Designing a minibinder against Campylobacter thiosulfate sulfurtransferase

The target was thiosulfate sulfurtransferase from Campylobacter.

Target sequence: MNIPNNHIVDIRRPSEWMEFGVLEGSKLITFENLNGKINPMFLPLIEQNFKKDDEIVLMCHTALRSKAAMKFLQEKGYSNVKDIKGGAYYFEKMGAKFMPYSGE

Starting binder sequence: NSFELSKDQEEALARIDQLYLELEQLKFRIQKNPGDKKLKKRYRKVRRIYRKIIREVRASIRKQFASLNQ

Here is the predicted structure of the unmutated complex.
Amino acid sequence: MNIPNNHIVDIRRPSEWMEFGVLEGSKLITFENLNGKINPMFLPLIEQNFKKDDEIVLMCHTALRSKAAMKFLQEKGYSNVKDIKGGAYYFEKMGAKFMPYSGE
Amino acid sequence: NSFELSKDQEEALARIDQLYLELEQLKFRIQKNPGDKKLKKRYRKVRRIYRKIIREVRASIRKQFASLNQ
Repeated sequence: MNIPNNHIVDIRRPSEWMEFGVLEGSKLITFENLNGKINPMFLPLIEQNFKKDDEIVLMCHTALRSKAAMKFLQEKGYSNVKDIKGGAYYFEKMGAKFMPYSGE
Repeated sequence: NSFELSKDQEEALARIDQLYLELEQLKFRIQKNPGDKKLKKRYRKVRRIYRKIIREVRASIRKQFASLNQ
């Protein structure tokens, strides 16, 4: 399955980006903070990058976070949101290159 | 031979997550009040600290990983 990297939204926290690296070209937008609160910039940043029917592929380490983000976006009218089982591990299995996160 | 983060590294990662939240909140406030120069100045200051800590933690992790592979 060939998924363009710019369709991928990495919804993990920055500490996870630091620890495990990031997929080059993906969009780095934390969905939930440590306290379980939704990042108030999550939806505005999605709106800046995607139209309602664009493919959005969520990448996370936990199914709970990715399913919550998918439900959130679907409730906002995004019709083509996907959640990949295995998250970052799926992309590693498919040969995707992960780069160190630098904060830029 | 397992790789475990030190307590200092874990604290730095938690601070990175906290600063990211502060940066996102500042961006949100600037969006609502784009003429507020104090908010923009604060954003730039916090962003610089955020990026500095990221560089320092990465260097620390790389050094530890190199030591484990000797």

All structures and effects on binding were computed rather than measured, with each outcome resting on a model's assessment of the predicted interface.

1. The first step swapped lysine 27 to leucine in the binder's first helix, for a large predicted gain. The lysine had no stable partner, whereas leucine lay against target Met41, probably a better match for that nonpolar side chain. Binder Phe28 also reached target Pro40, although binder Tyr20 lost a hydrogen bond to the backbone of target Thr30. This variant became the working design.

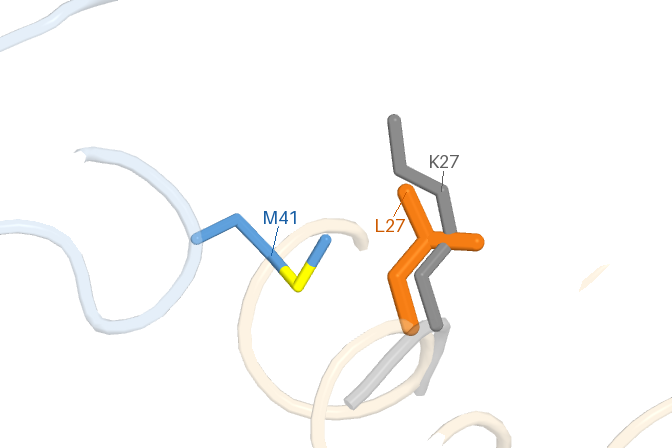
Lysine 27 to leucine beside target Met41, with the old side chain in gray, the new one in orange and the target in blue. The close-ups each come from a single predicted structure, whose polar contacts are dashed; some don't hold up in repeat predictions, and the text doesn't count them.

2. Leucine 27 to phenylalanine was paired with arginine 51 to histidine in the second helix, and the result was expected to be a much weaker binder. Leucine had touched target Met41 and arginine had formed a salt bridge with target Glu104. The variant could not be placed reliably on the target, and neither swap could be blamed alone. Both were dropped.

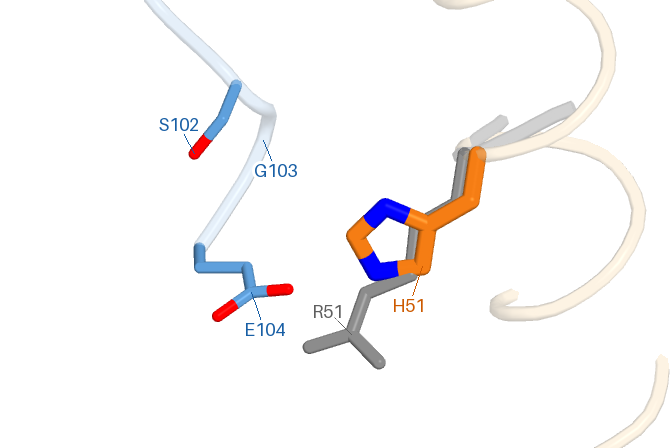
Arginine 51 to histidine, with target Ser102, Gly103 and Glu104.

3. Changing glutamate 24 to leucine in the first helix brought a predicted loss, so glutamate stayed. It had rested against target Asn39 and Met41; leucine kept Met41 and traded Asn39 for Leu45. Binder Tyr20 regained its hydrogen bond, but binder Leu27 and Phe28 parted from target Met41 and Pro40, respectively. The added nonpolar bulk may have unsettled its neighbors.

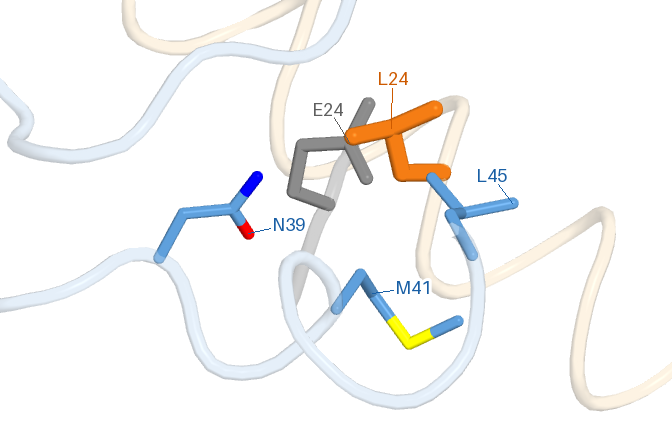
Glutamate 24 to leucine, with target Asn39, Met41 and Leu45.

4. Tyrosine 50 to leucine, in the second helix, gave a large predicted loss and was discarded. The tyrosine had made a hydrogen bond to target Tyr101, which a leucine side chain cannot form. No dependable model of the complex emerged, suggesting that the hydroxyl, or the ring that positioned it, helped seat this helix.

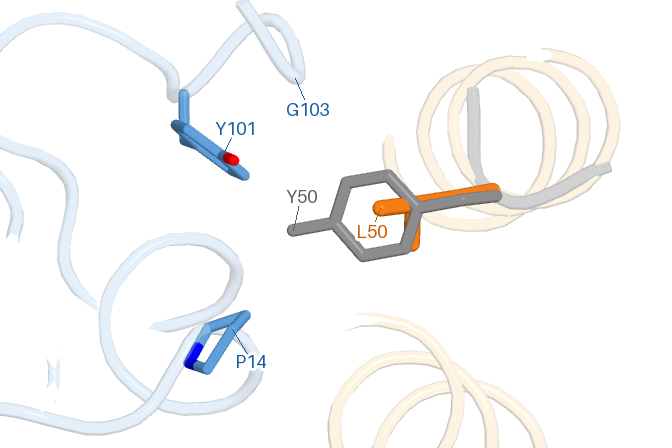
Tyrosine 50 to leucine, overlaid on the earlier design's pose near target Pro14, Tyr101 and Gly103.

5. With leucine 27 changed to methionine, the design was expected to be a far weaker binder. Leucine's contact with target Met41 gave way to an uncertain placement of the whole binder. Since both side chains are nonpolar, leucine's compact, branched shape probably mattered too, and it was retained.

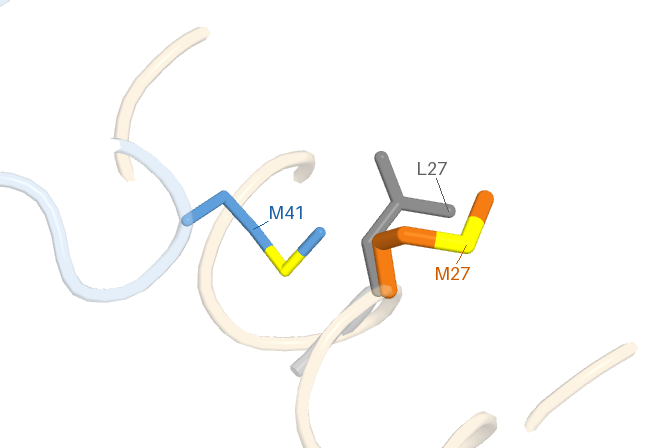
Leucine 27 to methionine, overlaid on the earlier design's pose beside target Met41.

6. This step combined leucine 21 to methionine in the first helix with valine 57 to tyrosine in the second, and yielded a predicted gain. Methionine kept leucine's contact with target Asn33 and extended to Asn39, while tyrosine, like valine, leaned on target Met18. Binder Tyr20 recovered its bond to the target Thr30 backbone, and binder Leu13 replaced Leu5 against target Glu19. Longer reach or a broader ring may have helped, but the effects were not separated. Both swaps entered the working design.

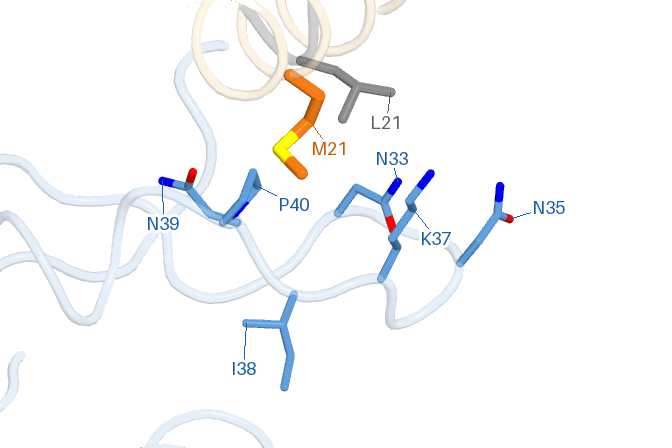
Leucine 21 to methionine, with target residues including Asn33, Lys37 and Asn39.

7. A large predicted loss followed when tyrosine 20 to methionine was tried with phenylalanine 28 to leucine. In the first helix, the tyrosine had nestled against target Pro14, Trp17 and Thr30 and bonded to the Thr30 backbone, while the phenylalanine had covered target Pro40 and Met41. Aromatic rings often fit well against proline, so either removal might explain why the model found no convincing arrangement. Neither swap was kept.

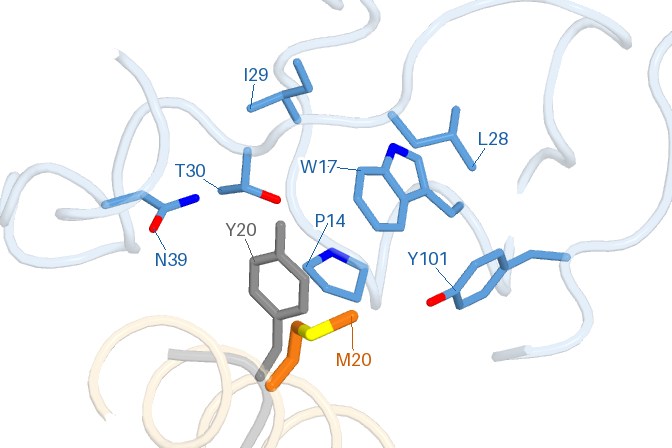
Tyrosine 20 to methionine, overlaid on the earlier design's pose near target Pro14, Trp17 and Thr30.

8. Swapping aspartate 17 to lysine in the first helix produced a large predicted loss. Aspartate had formed a salt bridge with target Arg13 and hydrogen bonds to the side chain and backbone of target Ser15. Lysine could not accept those bonds and would bring a positive charge toward the arginine, a likely reason that the binder's position became uncertain. Aspartate remained.

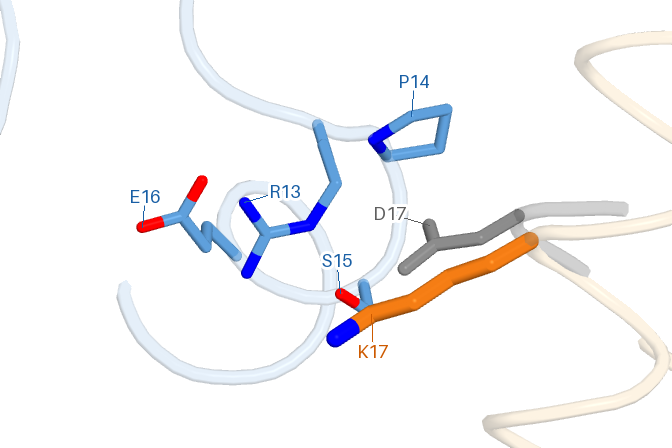
Aspartate 17 to lysine, overlaid on the earlier design's pose near target Arg13, Pro14, Ser15 and Glu16.

9. Tyrosine 50 to isoleucine was expected to make a much weaker binder and was set aside. Like leucine, isoleucine had no group to hydrogen-bond with target Tyr101, and again the complex could not be modelled reliably. Together, the two steps suggested that nonpolar bulk was not enough here.

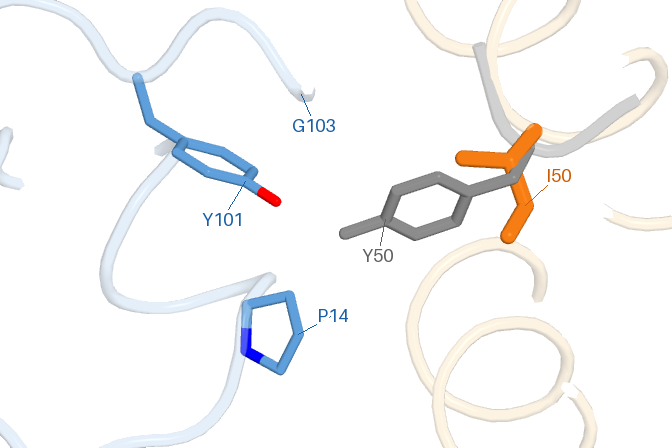
Tyrosine 50 to isoleucine, overlaid on the earlier design's pose near target Pro14, Tyr101 and Gly103.

10. Changing tyrosine 57 to arginine caused a large predicted loss. Arginine still touched target Met18, and new contacts appeared elsewhere, including a hydrogen bond from binder Gln31 to target Gln48. However, binder Tyr20 came away from target Thr30. A charged side chain may have suited the methionine less well than valine or tyrosine had, shifting the binder. The working design kept tyrosine.

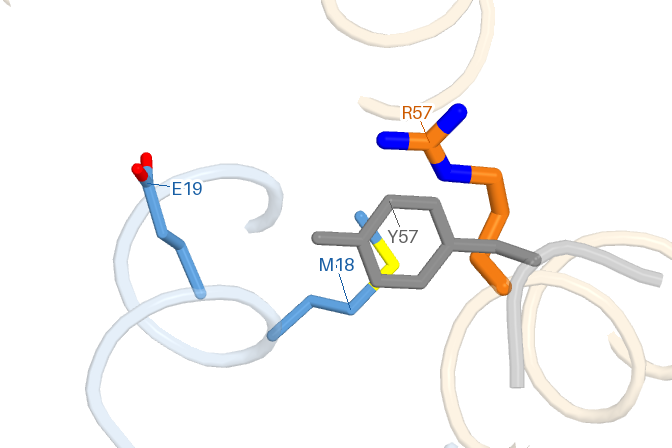
Tyrosine 57 to arginine, with target Met18 and Glu19.

11. For arginine 58 to glutamine in the second helix, the predicted loss was large, and the swap was rejected. Arginine had donated a hydrogen bond to the backbone of target Tyr101. Glutamine can also donate such bonds, yet the variant had no trustworthy placement, perhaps because the side chain was shorter or lacked the positive charge.

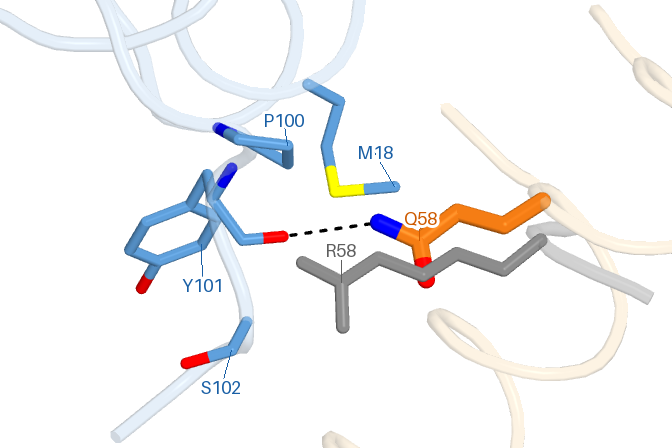
Arginine 58 to glutamine, with target Met18, Pro100, Tyr101 and Ser102.

12. The next step swapped glutamine 31 to isoleucine in the first helix, giving what was expected to be a weaker binder. Both side chains lay against target Met41, and binder Arg58 even added a contact with target Met18, so the contacts did not explain the loss. Glutamine stayed.

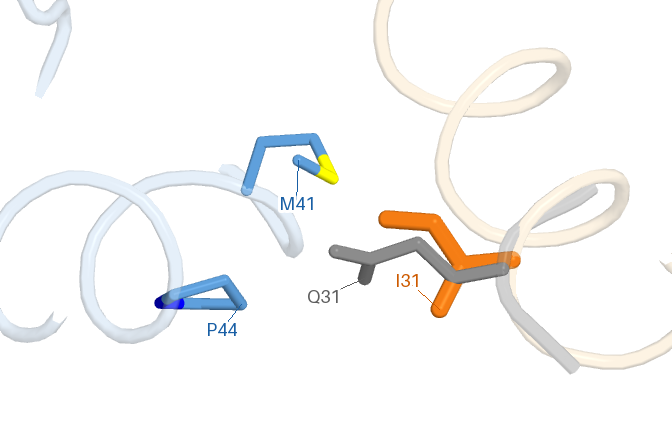
Glutamine 31 to isoleucine, with target Met41 and Pro44.

13. Isoleucine 54 to valine, in the second helix, led to a large predicted loss and was not kept. Valine, one carbon smaller, still met target Met18, but binder Tyr20 lost its hold on target Thr30 and binder Glu24 left target Asn39. New contacts with target Met41 and Ser102 did not compensate. Isoleucine's extra bulk may have held the helices at a more favorable angle.

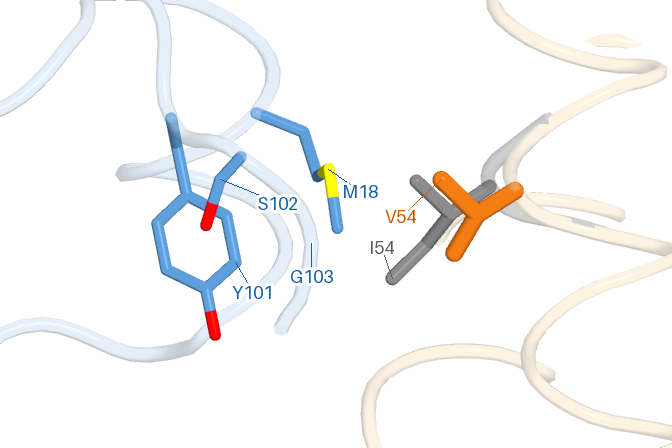
Isoleucine 54 to valine, with target Met18, Tyr101, Ser102 and Gly103.

14. After a swap of glutamate 24 to glycine, the design was expected to be a much stronger binder. Glutamate had pressed against target Asn39 and Met41, whereas glycine only grazed these and Pro40. Meanwhile, binder Met21 reached target Lys37 and binder Arg58 settled against target Met18. Removing a long, charged side chain may have relieved crowding or the cost of shielding a charge from water. Glycine joined the working design.

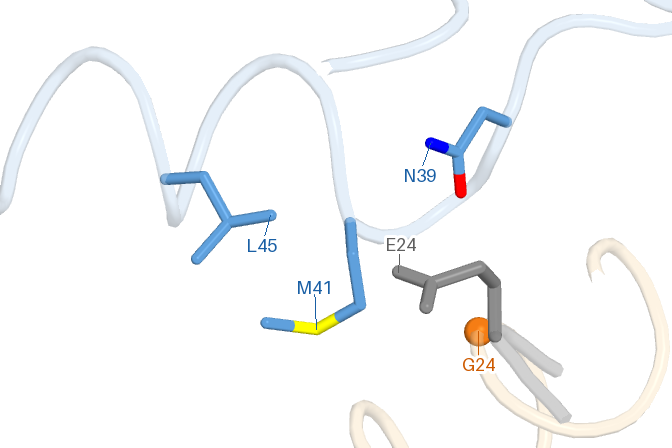
Glutamate 24 to glycine, with target Asn39, Met41 and Leu45.

15. Glycine 24 to asparagine left predicted binding about the same, so glycine was retained. Asparagine restored fuller contact with target Asn39 and Met41, while binder Met21 lost target Lys37. The position apparently had room for a small, neutral side chain, though the bulkier leucine and the charged glutamate had fared worse.

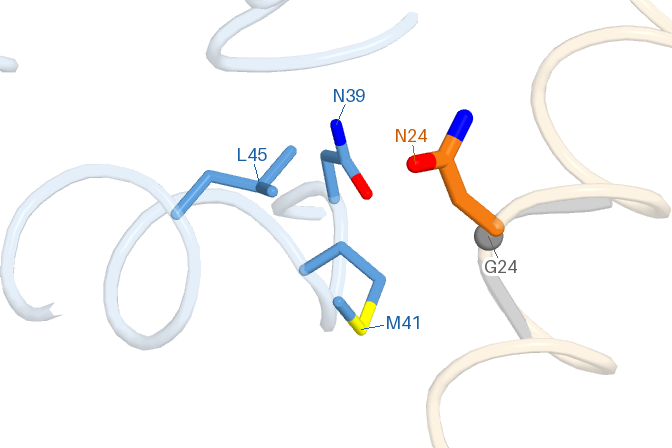
Glycine 24 to asparagine, with target Asn39, Met41 and Leu45.

16. Phenylalanine 28 to tryptophan, together with arginine 51 to phenylalanine, made no clear difference to predicted binding. Tryptophan kept target Pro40 and Met41 but lost Pro44. The new phenylalanine rested on target Gly103 and Glu104, which the arginine by now only brushed. The swaps may each have been neutral or may have offset one another, and neither was carried forward.

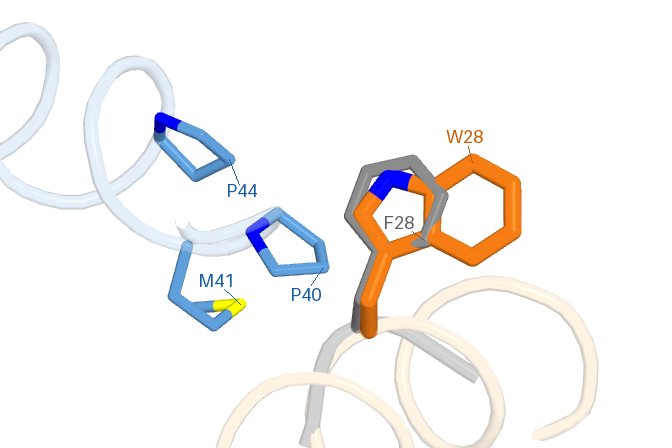
Phenylalanine 28 to tryptophan, with target Pro40, Met41 and Pro44.

17. Changing methionine 21 to isoleucine gave a predicted loss. Isoleucine preserved the contacts with target Asn33 and Asn39 but missed Lys37. Methionine's longer, unbranched chain probably followed this target loop more closely, and it stayed in the working design.

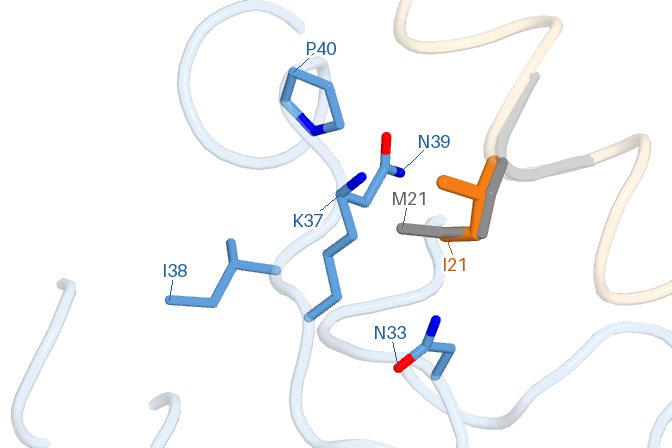
Methionine 21 to isoleucine, with target residues including Asn33, Lys37 and Asn39.

18. Aspartate 17 to lysine was combined with tyrosine 20 to alanine, and the variant was expected to be a far weaker binder. The swaps removed the carboxylate that engaged target Arg13 and Ser15, along with the side chain that covered target Pro14 and Trp17 and hydrogen-bonded to Thr30 and Asn39. No credible complex emerged, and both were discarded. Because lysine alone had already caused a large predicted loss, alanine's share was unknown.

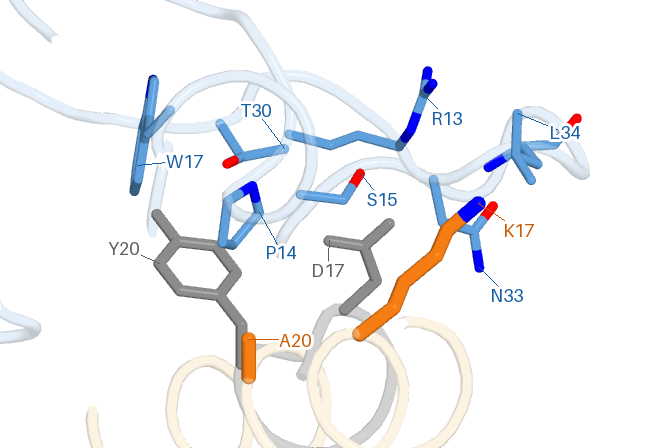
Tyrosine 20 to alanine and aspartate 17 to lysine, overlaid on the earlier design's pose near target Arg13, Ser15, Trp17 and Thr30.

19. With arginine 58 swapped to lysine, predicted binding was essentially unchanged, and arginine was kept. Lysine maintained the contact with target Met18 and bonded to the backbone of target Tyr101, as arginine had earlier. Set beside the glutamine result, this suggested a preference for a long, positively charged side chain.

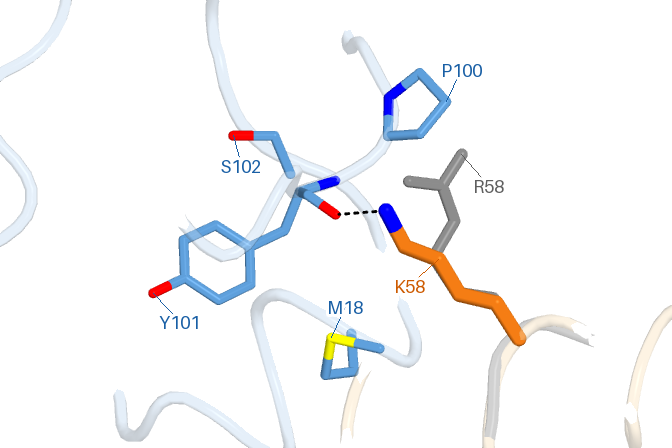
Arginine 58 to lysine, with target Met18, Pro100, Tyr101 and Ser102.

The best design overall came from step 14 and carried leucine 21 to methionine, glutamate 24 to glycine, lysine 27 to leucine and valine 57 to tyrosine. Its interface was modelled with confidence, and it was expected to be a much stronger binder than the starting design.

Final binder sequence: NSFELSKDQEEALARIDQLYMELGQLLFRIQKNPGDKKLKKRYRKVRRIYRKIIREYRASIRKQFASLNQ

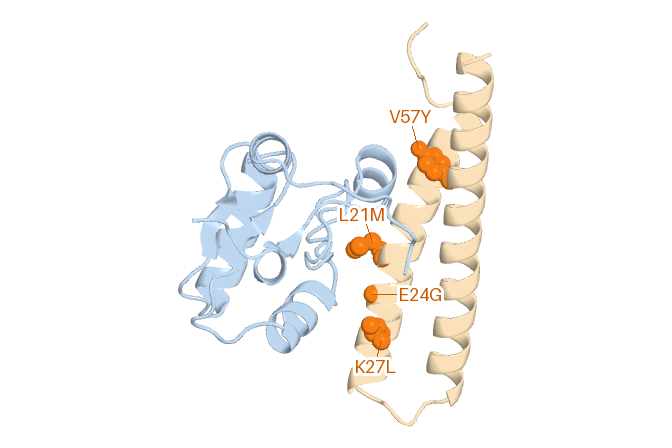
The final complex, with the target in pale blue, the binder in pale orange and the side chains that differ from the start as orange spheres.

On the binder's first helix, the predictions favored aspartate at 17 to engage target Arg13 and Ser15, and a long, flexible methionine at 21 along the target loop from Asn33 to Asn39. They preferred a small, uncharged residue at 24 and leucine at 27 against target Met41, with glutamine at 31. Tyrosine at 20, against target Pro14, Trp17 and Thr30, and an aromatic ring at 28, over target Pro40 and Met41, also appeared to carry the interface, although neither was changed alone.

On the second helix, they favored tyrosine at 50 to hydrogen-bond with target Tyr101. Around target Met18, they preferred isoleucine at 54, an uncharged residue such as tyrosine at 57, and arginine or lysine at 58.

The choices to avoid, by the same predictions, were a positive charge at binder positions 17, 27 or 57, glutamate or leucine at 24, an aliphatic residue at 50 and glutamine at 58. Nonpolar character alone was a poor guide, since isoleucine at 21 or 31, methionine at 27 and valine at 54 all brought predicted losses.